The target is the archaeal large ribosomal subunit protein eL18.

Target sequence: MKPTGPTTLELRKLIIELRKLSNKQKVNLWKRIADDLEKPTRKRREANLYRINKYTKQGETALIPGKVLSLGDLDKKLTVAAYRFSNQAKEKINKIGKAITIRELIKENPKGKKIRIIG

Starting minibinder: NRARKRFIEDLEDQIREMRELPGPDSRKLRKLARKAIRAKTIKKIIYYSKKILNAKVSKKGRKIYKQIKRSLKKSLRRLKKAA

Backbone model:
């Protein structure tokens, strides 16, 4: 993973893609995530592992339209999808579960089944 | 310097996590972290980072501080190895 985040262009492409997917799949979730990602960086959602573990059930995918931070631990095998991860958060998640990008999520789960938005 | 840039990115994330500490602990550690981020030399970055690692924190902040300390040690080790 690159230390710096994606460029403004890459973010805009992702937002457009999410809105198109929302229309194609008739799934409002992707439009909601696109709206959250359009927010200024200071207003974007964050979640640490404590909150993710607390609010995400086994079998669900946690989706953070923002950055995942590393405080806390996971005590169950979770898939965590986010726009960005701190380096430490990514390491901790991948020890027990799976950290993926939003692009990977929409490819694997375009219907948005069993996704819980955290943040 | 790519190693320095990565360390600064990690430390910026840690500043955000330091906000979970009790107020006085949070303010103290974030001040040191910002000094490390603004430092012009690797020696000064290490100096302020060690001050974070040796800080005294309240009993209430101890659990969160242990995790921050562990993360900072890893980041600092990577920086020293690359230097």
């Amino acid at each position: 993973m690159k230390p710096t985040g994606p460029t403004t262009l890459e973010l805009r492409k992702l937002i457009i893609e999410l809105r198109k997917l929302s229309n194609k799949q008739k799934v409002n979730l992707w439009k909601r995530i696109a709206d959250d990602l359009e927010k200024p960086t200071r207003k974007r959602r964050e979640a640490n592992l404590y909150r993710i573990n607390k609010y995400t059930k086994q079998g669900e995918t946690a989706l953070i339209p923002g950055k995942v931070l590393s405080l806390g631990d996971l005590d169950k095998k979770l898939t965590v999808a986010a726009y960005r991860f701190s380096n430490q958060a990514k390491e901790k998640i991948n020890k027990i579960g799976k950290a993926i990008t939003i692009r990977e999520l929409i490819k694997e789960n375009p219907k948005g089944k069993k996704i819980r938005i955290i943040g | 310097n790519r190693a320095r840039k990565r360390f600064i990115e990690d430390l910026e994330d840690q500043i955000r996590e330091m906000r979970e500490l009790p107020g006085p602990d949070s303010r103290k550690l974030r001040k040191l972290a910002r000094k490390a981020i603004r430092a012009k030399t690797i020696k000064k970055i290490i100096y302020y980072s060690k001050k974070i690692l040796n800080a005294k924190v309240s009993k209430k902040g101890r659990k969160i501080y242990k995790q921050i300390k562990r993360s900072l040690k890893k980041s600092l080790r990577r920086l020293k190895k690359a230097a």

All structures and mutation effects described here are computed predictions, not measurements.

What the binder mutations E9->L + E17->H do to predicted binding is weaken it sharply. In the parent, here the starting design, E9 has no steady contact, while E17 lies against the target's L69, S70 and L71 and hydrogen bonds to the last two. Losing those bonds may matter, but the variant cannot be placed reliably, and neither mutation is isolated.

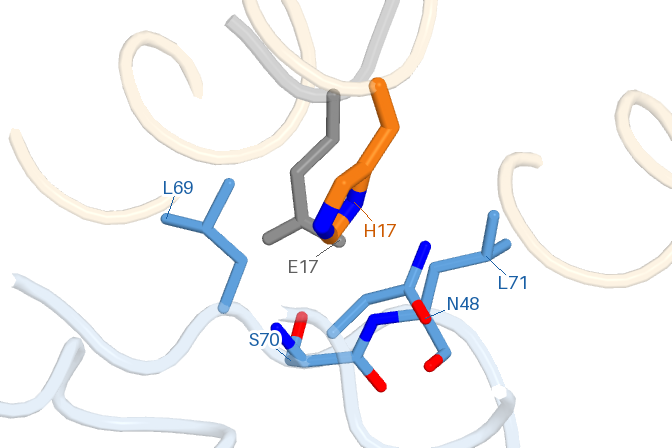
E17->H near target N48, L69, S70 and L71, with the old side chain gray, the new one orange and target residues blue. Here and below, any dashes link polar atoms that lie close in one sampled model; a bond that most other predictions lack is treated as absent in the text.

Were the binder to take on S71->N + K74->S, the expected result would be improved binding. S71 only rests against target Q88, whereas N71 makes a backbone hydrogen bond with it and also bonds to target S70. S74 grazes target Q88 and removes a positive charge near target K95. Elsewhere, binder R6 and Q14 engage target N87 and Q88, respectively. Added bonds and reduced repulsion could both contribute. This design becomes the parent.

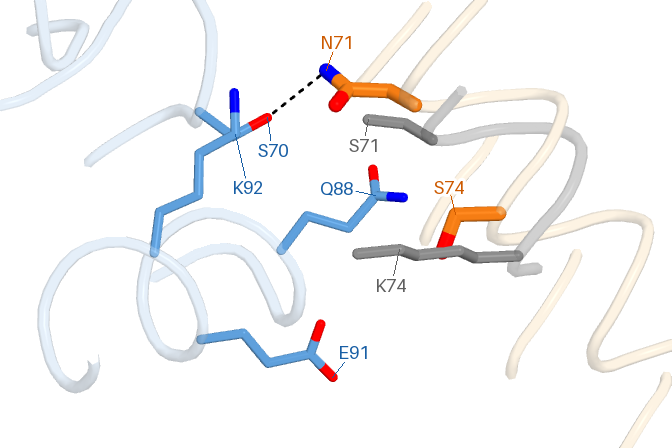
S71->N + K74->S with target S70, Q88, E91 and K92.

With R6->Y, the modeled complex seems more loosely bound. R6 leans on target N87 and forms a salt bridge with target E91. Tyrosine only brushes N87 and has no charge to offer E91, which probably explains the decline.

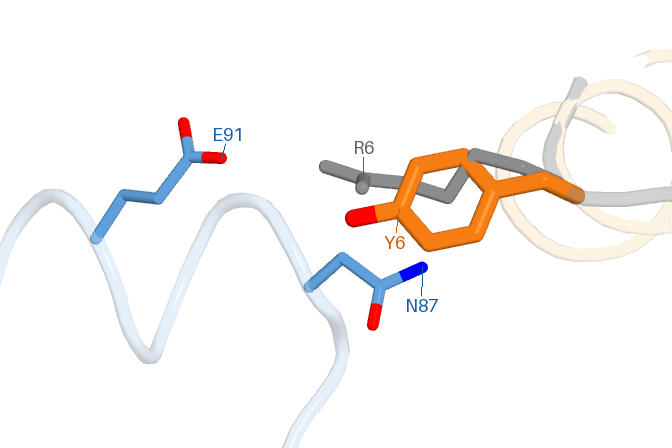
R6->Y beside target N87 and E91.

When E17->W + N71->T is modeled, the complex is greatly destabilized. Both replaced residues hydrogen bond to target S70 in the parent. Tryptophan may be too bulky for that loop, but with no dependable placement of the variant, the cause stays open.

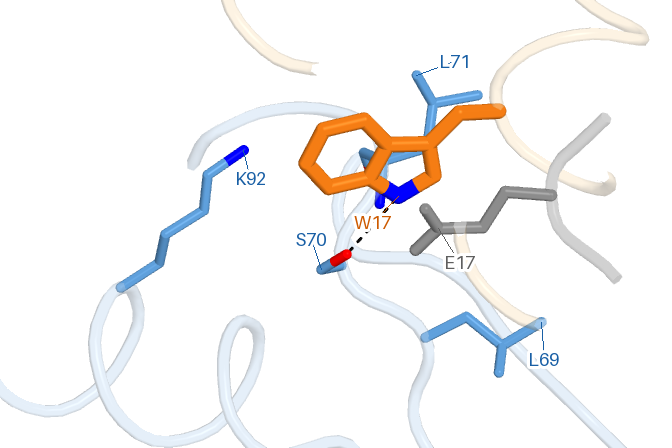
E17->W with target L69, S70, L71 and K92.

Against the parent, Q14->H + N71->S is predicted to be weaker. Histidine preserves the hydrogen bond from position 14 to target Q88. Serine keeps the backbone bond with Q88 but loses the bond to target S70, a plausible cost, although histidine may share the responsibility.

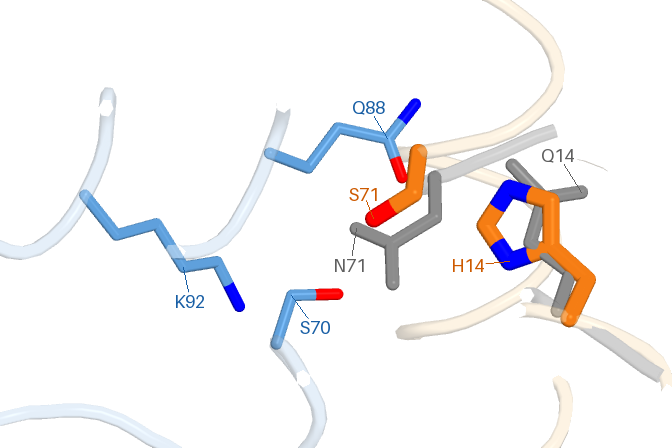
Q14->H + N71->S near target S70, Q88 and K92.

What R16->L does to computed binding is leave it about as it is. A salt bridge with target E46 gives way to nonpolar contact with target L69, and the two may be of similar value. The parent keeps R16.

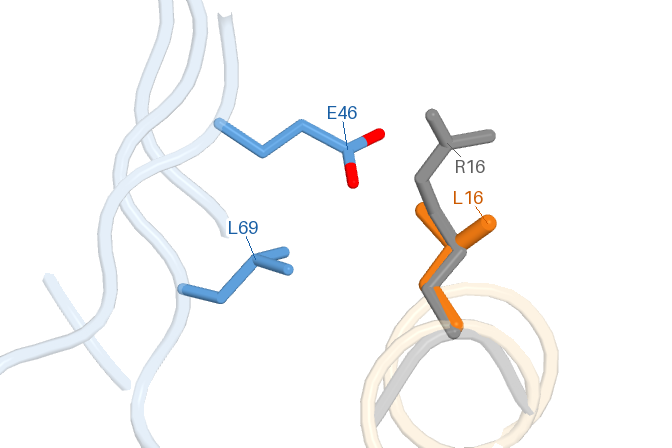
R16->L beside target E46 and L69.

Were the binder to adopt E20->F, the predicted result would be weaker binding. Both side chains sit against target L71. An aromatic ring might seem the better partner for leucine, and the contacts do not explain why it fares worse.

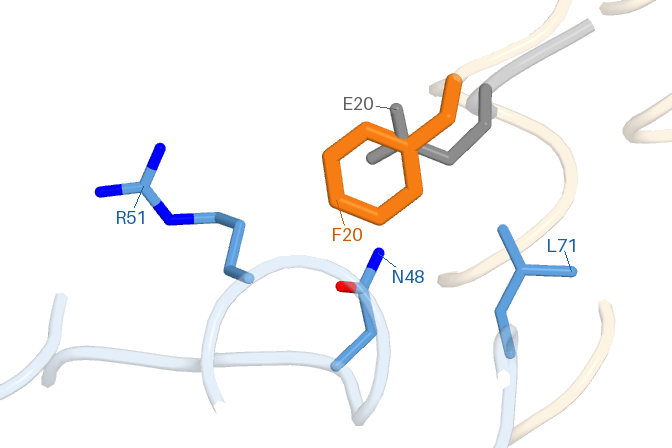
E20->F with target N48, R51 and L71.

With Q67->R, the predicted complex looks less tightly bound. Q67 touches target L71 and hydrogen bonds to the backbone of target G72. Arginine keeps the first contact and reaches target Y50, but gives up the backbone bond, apparently a poor trade.

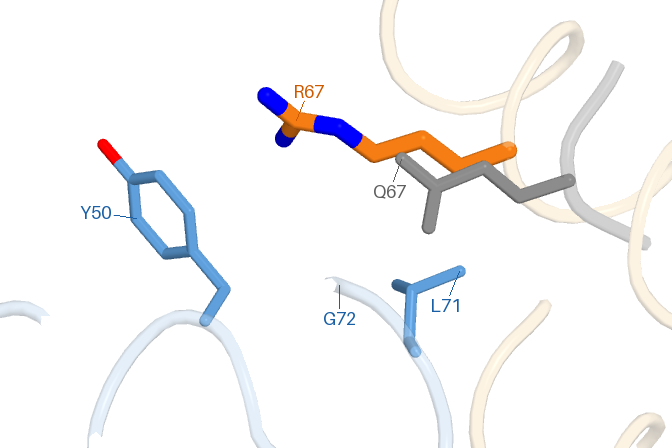
Q67->R near target Y50, L71 and G72.

When S75->H is modeled, the complex is destabilized. Serine's hydrogen bond to target Q88 becomes simple packing. Binder Q14 and N71 also lose their bonds with Q88, and binder R6 leaves target N87, suggesting that the larger ring unsettles the surrounding polar network.

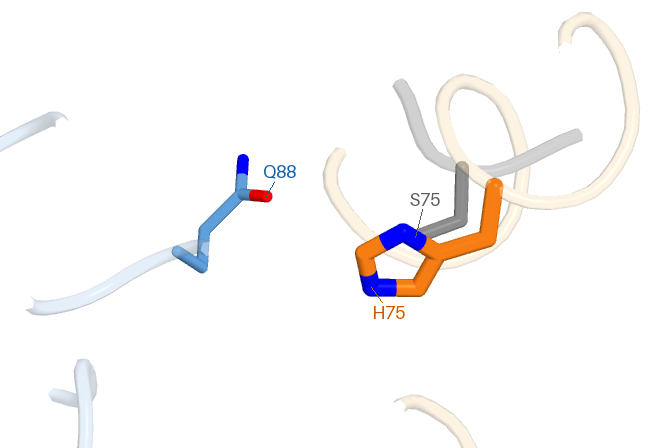
S75->H beside target Q88.

Compared with the parent, E17->H + Q67->W is computed to be weaker. H17 retains the bond to the backbone of target L71 but loses those to target S70. W67 spreads over target L71, G72 and D73 without bonding to the G72 backbone. Binder Q14 gains a bond to target S70, while binder D13 and E20 lose contact with target L69 and L71, respectively. The larger rings seem not to repay these losses, though their effects cannot be separated.

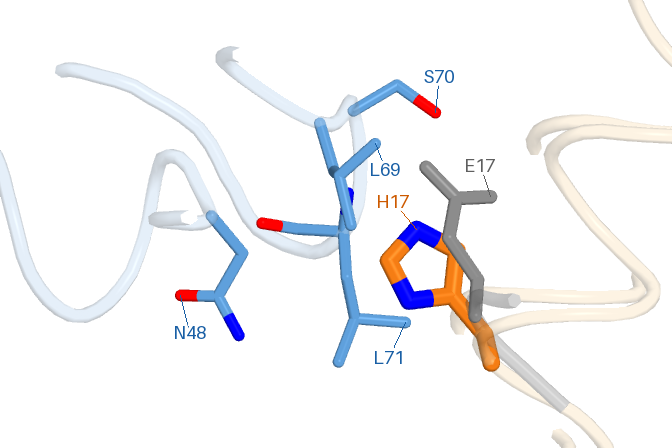
E17->H with target N48, L69, S70 and L71.

What Q14->V does to predicted binding is weaken it severely. Glutamine hydrogen bonds to target Q88, whereas valine makes no lasting contact, and binder R6 slips off target N87. The short, nonpolar side chain presumably lacks both the reach and the chemistry for this site.

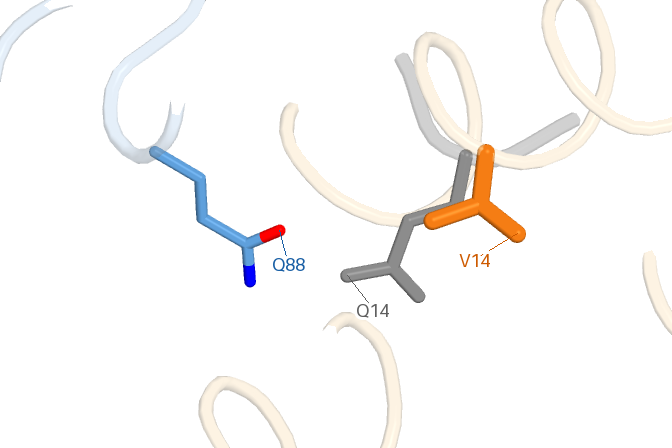
Q14->V beside target Q88.

Should the binder take on Q67->S, binding would be expected to improve. Serine keeps both the contact with target L71 and the bond to the backbone of target G72, while binder E17 and N71 each lose a bond to target S70. A shorter side chain may do the same job at less cost in flexibility, but the contacts alone do not account for the gain. This design is the new parent.

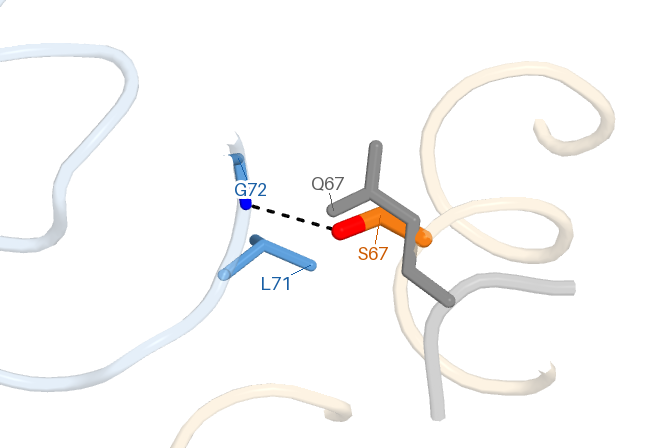
Q67->S with target L71 and G72.

With S75->G, the modeled complex seems far more loosely bound. Glycine cannot make serine's bond to target Q88 and hardly reaches it. Binder E9 loses a bond to target N87, and binder R70 approaches the like-charged target K92. New contacts from binder N71 to target S70 and Q88 evidently do not compensate. Glycine may also loosen the binder's fourth helix.

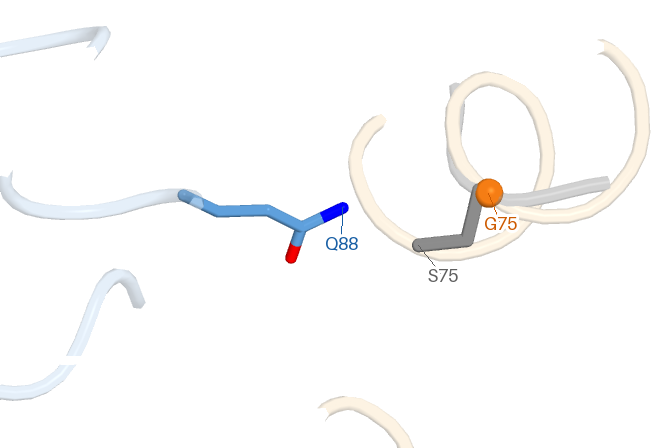
S75->G near target Q88.

When R6->E + Q14->M is modeled, the complex is strongly destabilized, and no reliable arrangement emerges. In the parent, R6 pairs with target E91 and Q14 bonds to target Q88. Glutamate would turn attraction into repulsion, and methionine lacks glutamine's amide, so either could be responsible.

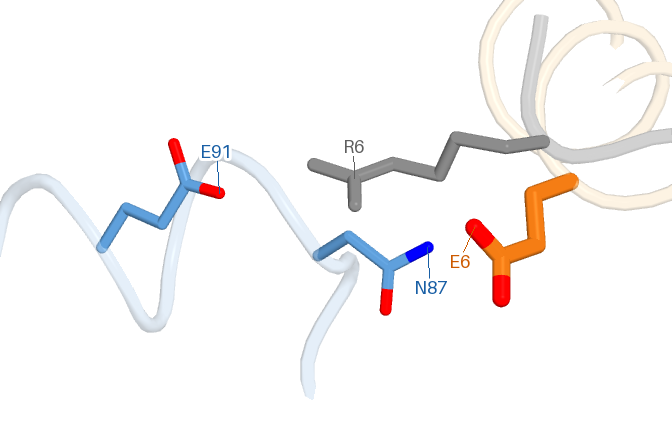
R6->E with target N87 and E91.

Set against the parent, D13->I is predicted to be much weaker. D13, on the first helix, forms a salt bridge with target K67 and nestles against target L69 and S86. The isoleucine variant finds no convincing placement, which suggests that this charge pair anchors the helix.

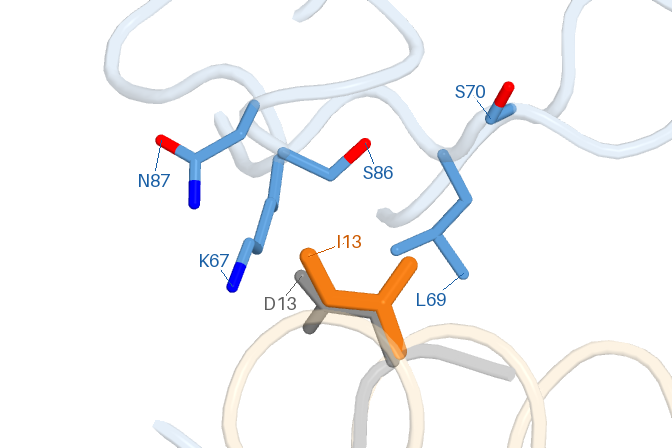
D13->I laid onto the parent's pose, with target K67, L69, S70, S86 and N87.

E20->L leaves computed binding roughly as it is. Glutamate rests on target L71, while leucine only skims it and target N48. At target S70, binder N71 regains a bond and binder E17 loses its packing, shifts that may cancel. The parent retains E20.

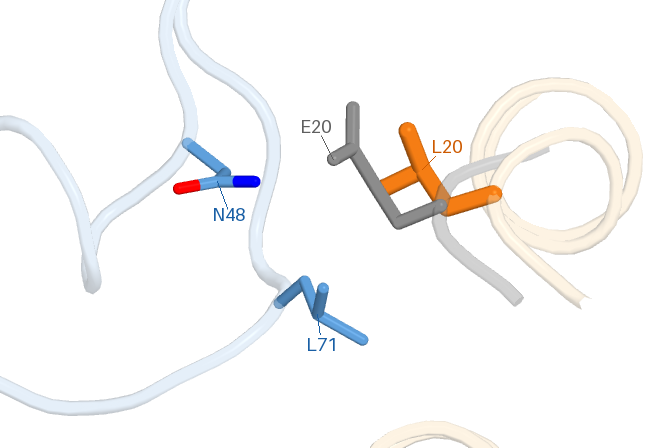
E20->L beside target N48 and L71.

Were the binder to take on E17->S + N71->D, the predicted result would be stronger binding. S17 gives up glutamate's bonds to the target backbone and touches only target L71. D71 keeps the backbone bond with target Q88, adds packing there, bonds to target S70 and turns a hydrogen bond with target K92 into a salt bridge. Binder K63 now meets target Y50, and binder I68 replaces S67 against target L71. The new charge pair and a closer fit around serine could both help, but neither is tested alone. Both mutations are kept.

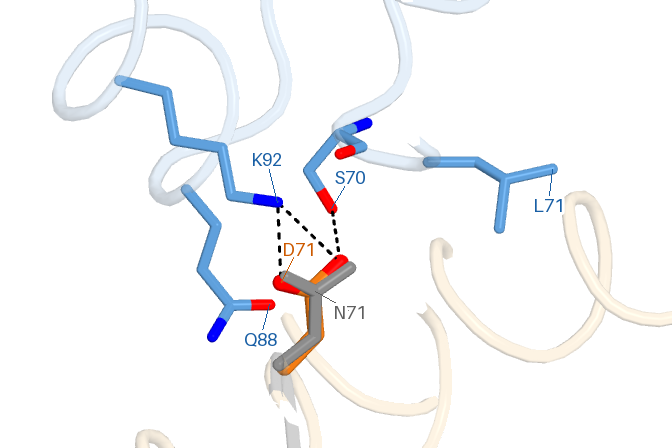
N71->D with target S70, L71, Q88 and K92.

The best design overall carries E17->S + Q67->S + S71->D + K74->S. Its interface is modeled with confidence, and it is predicted to bind far better than the start.

Final sequence: NRARKRFIEDLEDQIRSMRELPGPDSRKLRKLARKAIRAKTIKKIIYYSKKILNAKVSKKGRKIYKSIKRDLKSSLRRLKKAA

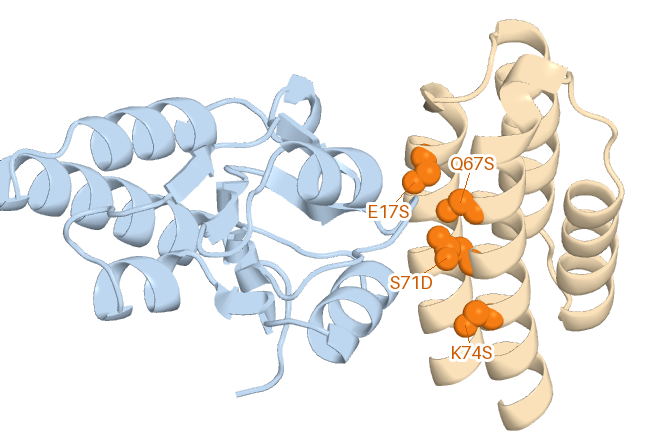
The whole final complex, with the target pale blue, the binder pale orange and side chains that differ from the start as orange spheres.

The predictions favor a largely polar interface carried by the binder's first and fourth helices. On the first, they favor an acid at 13 for target K67, a positive charge at 6 for target E91, and glutamine at 14 for target Q88. On the fourth, they favor serine at 75 for target Q88 and at 67 for the backbone of target G72. Aspartate at 71, facing target S70 and K92, and serines at 17 and 74 are supported only by paired mutations. Binder D10 at target N87, R78 at target E91, and I64 and I68 at target L71 also line the interface but are never varied.

Leucine is tolerated at binder positions 16 and 20, without predicted benefit. The predictions argue against removing polar partners from target K67, Q88 and E91, and against adding bulk around target L71. Although that leucine looks like an invitation to add hydrophobic surface, every design with an aromatic ring at binder position 17, 20 or 67 is predicted to bind more weakly than its parent.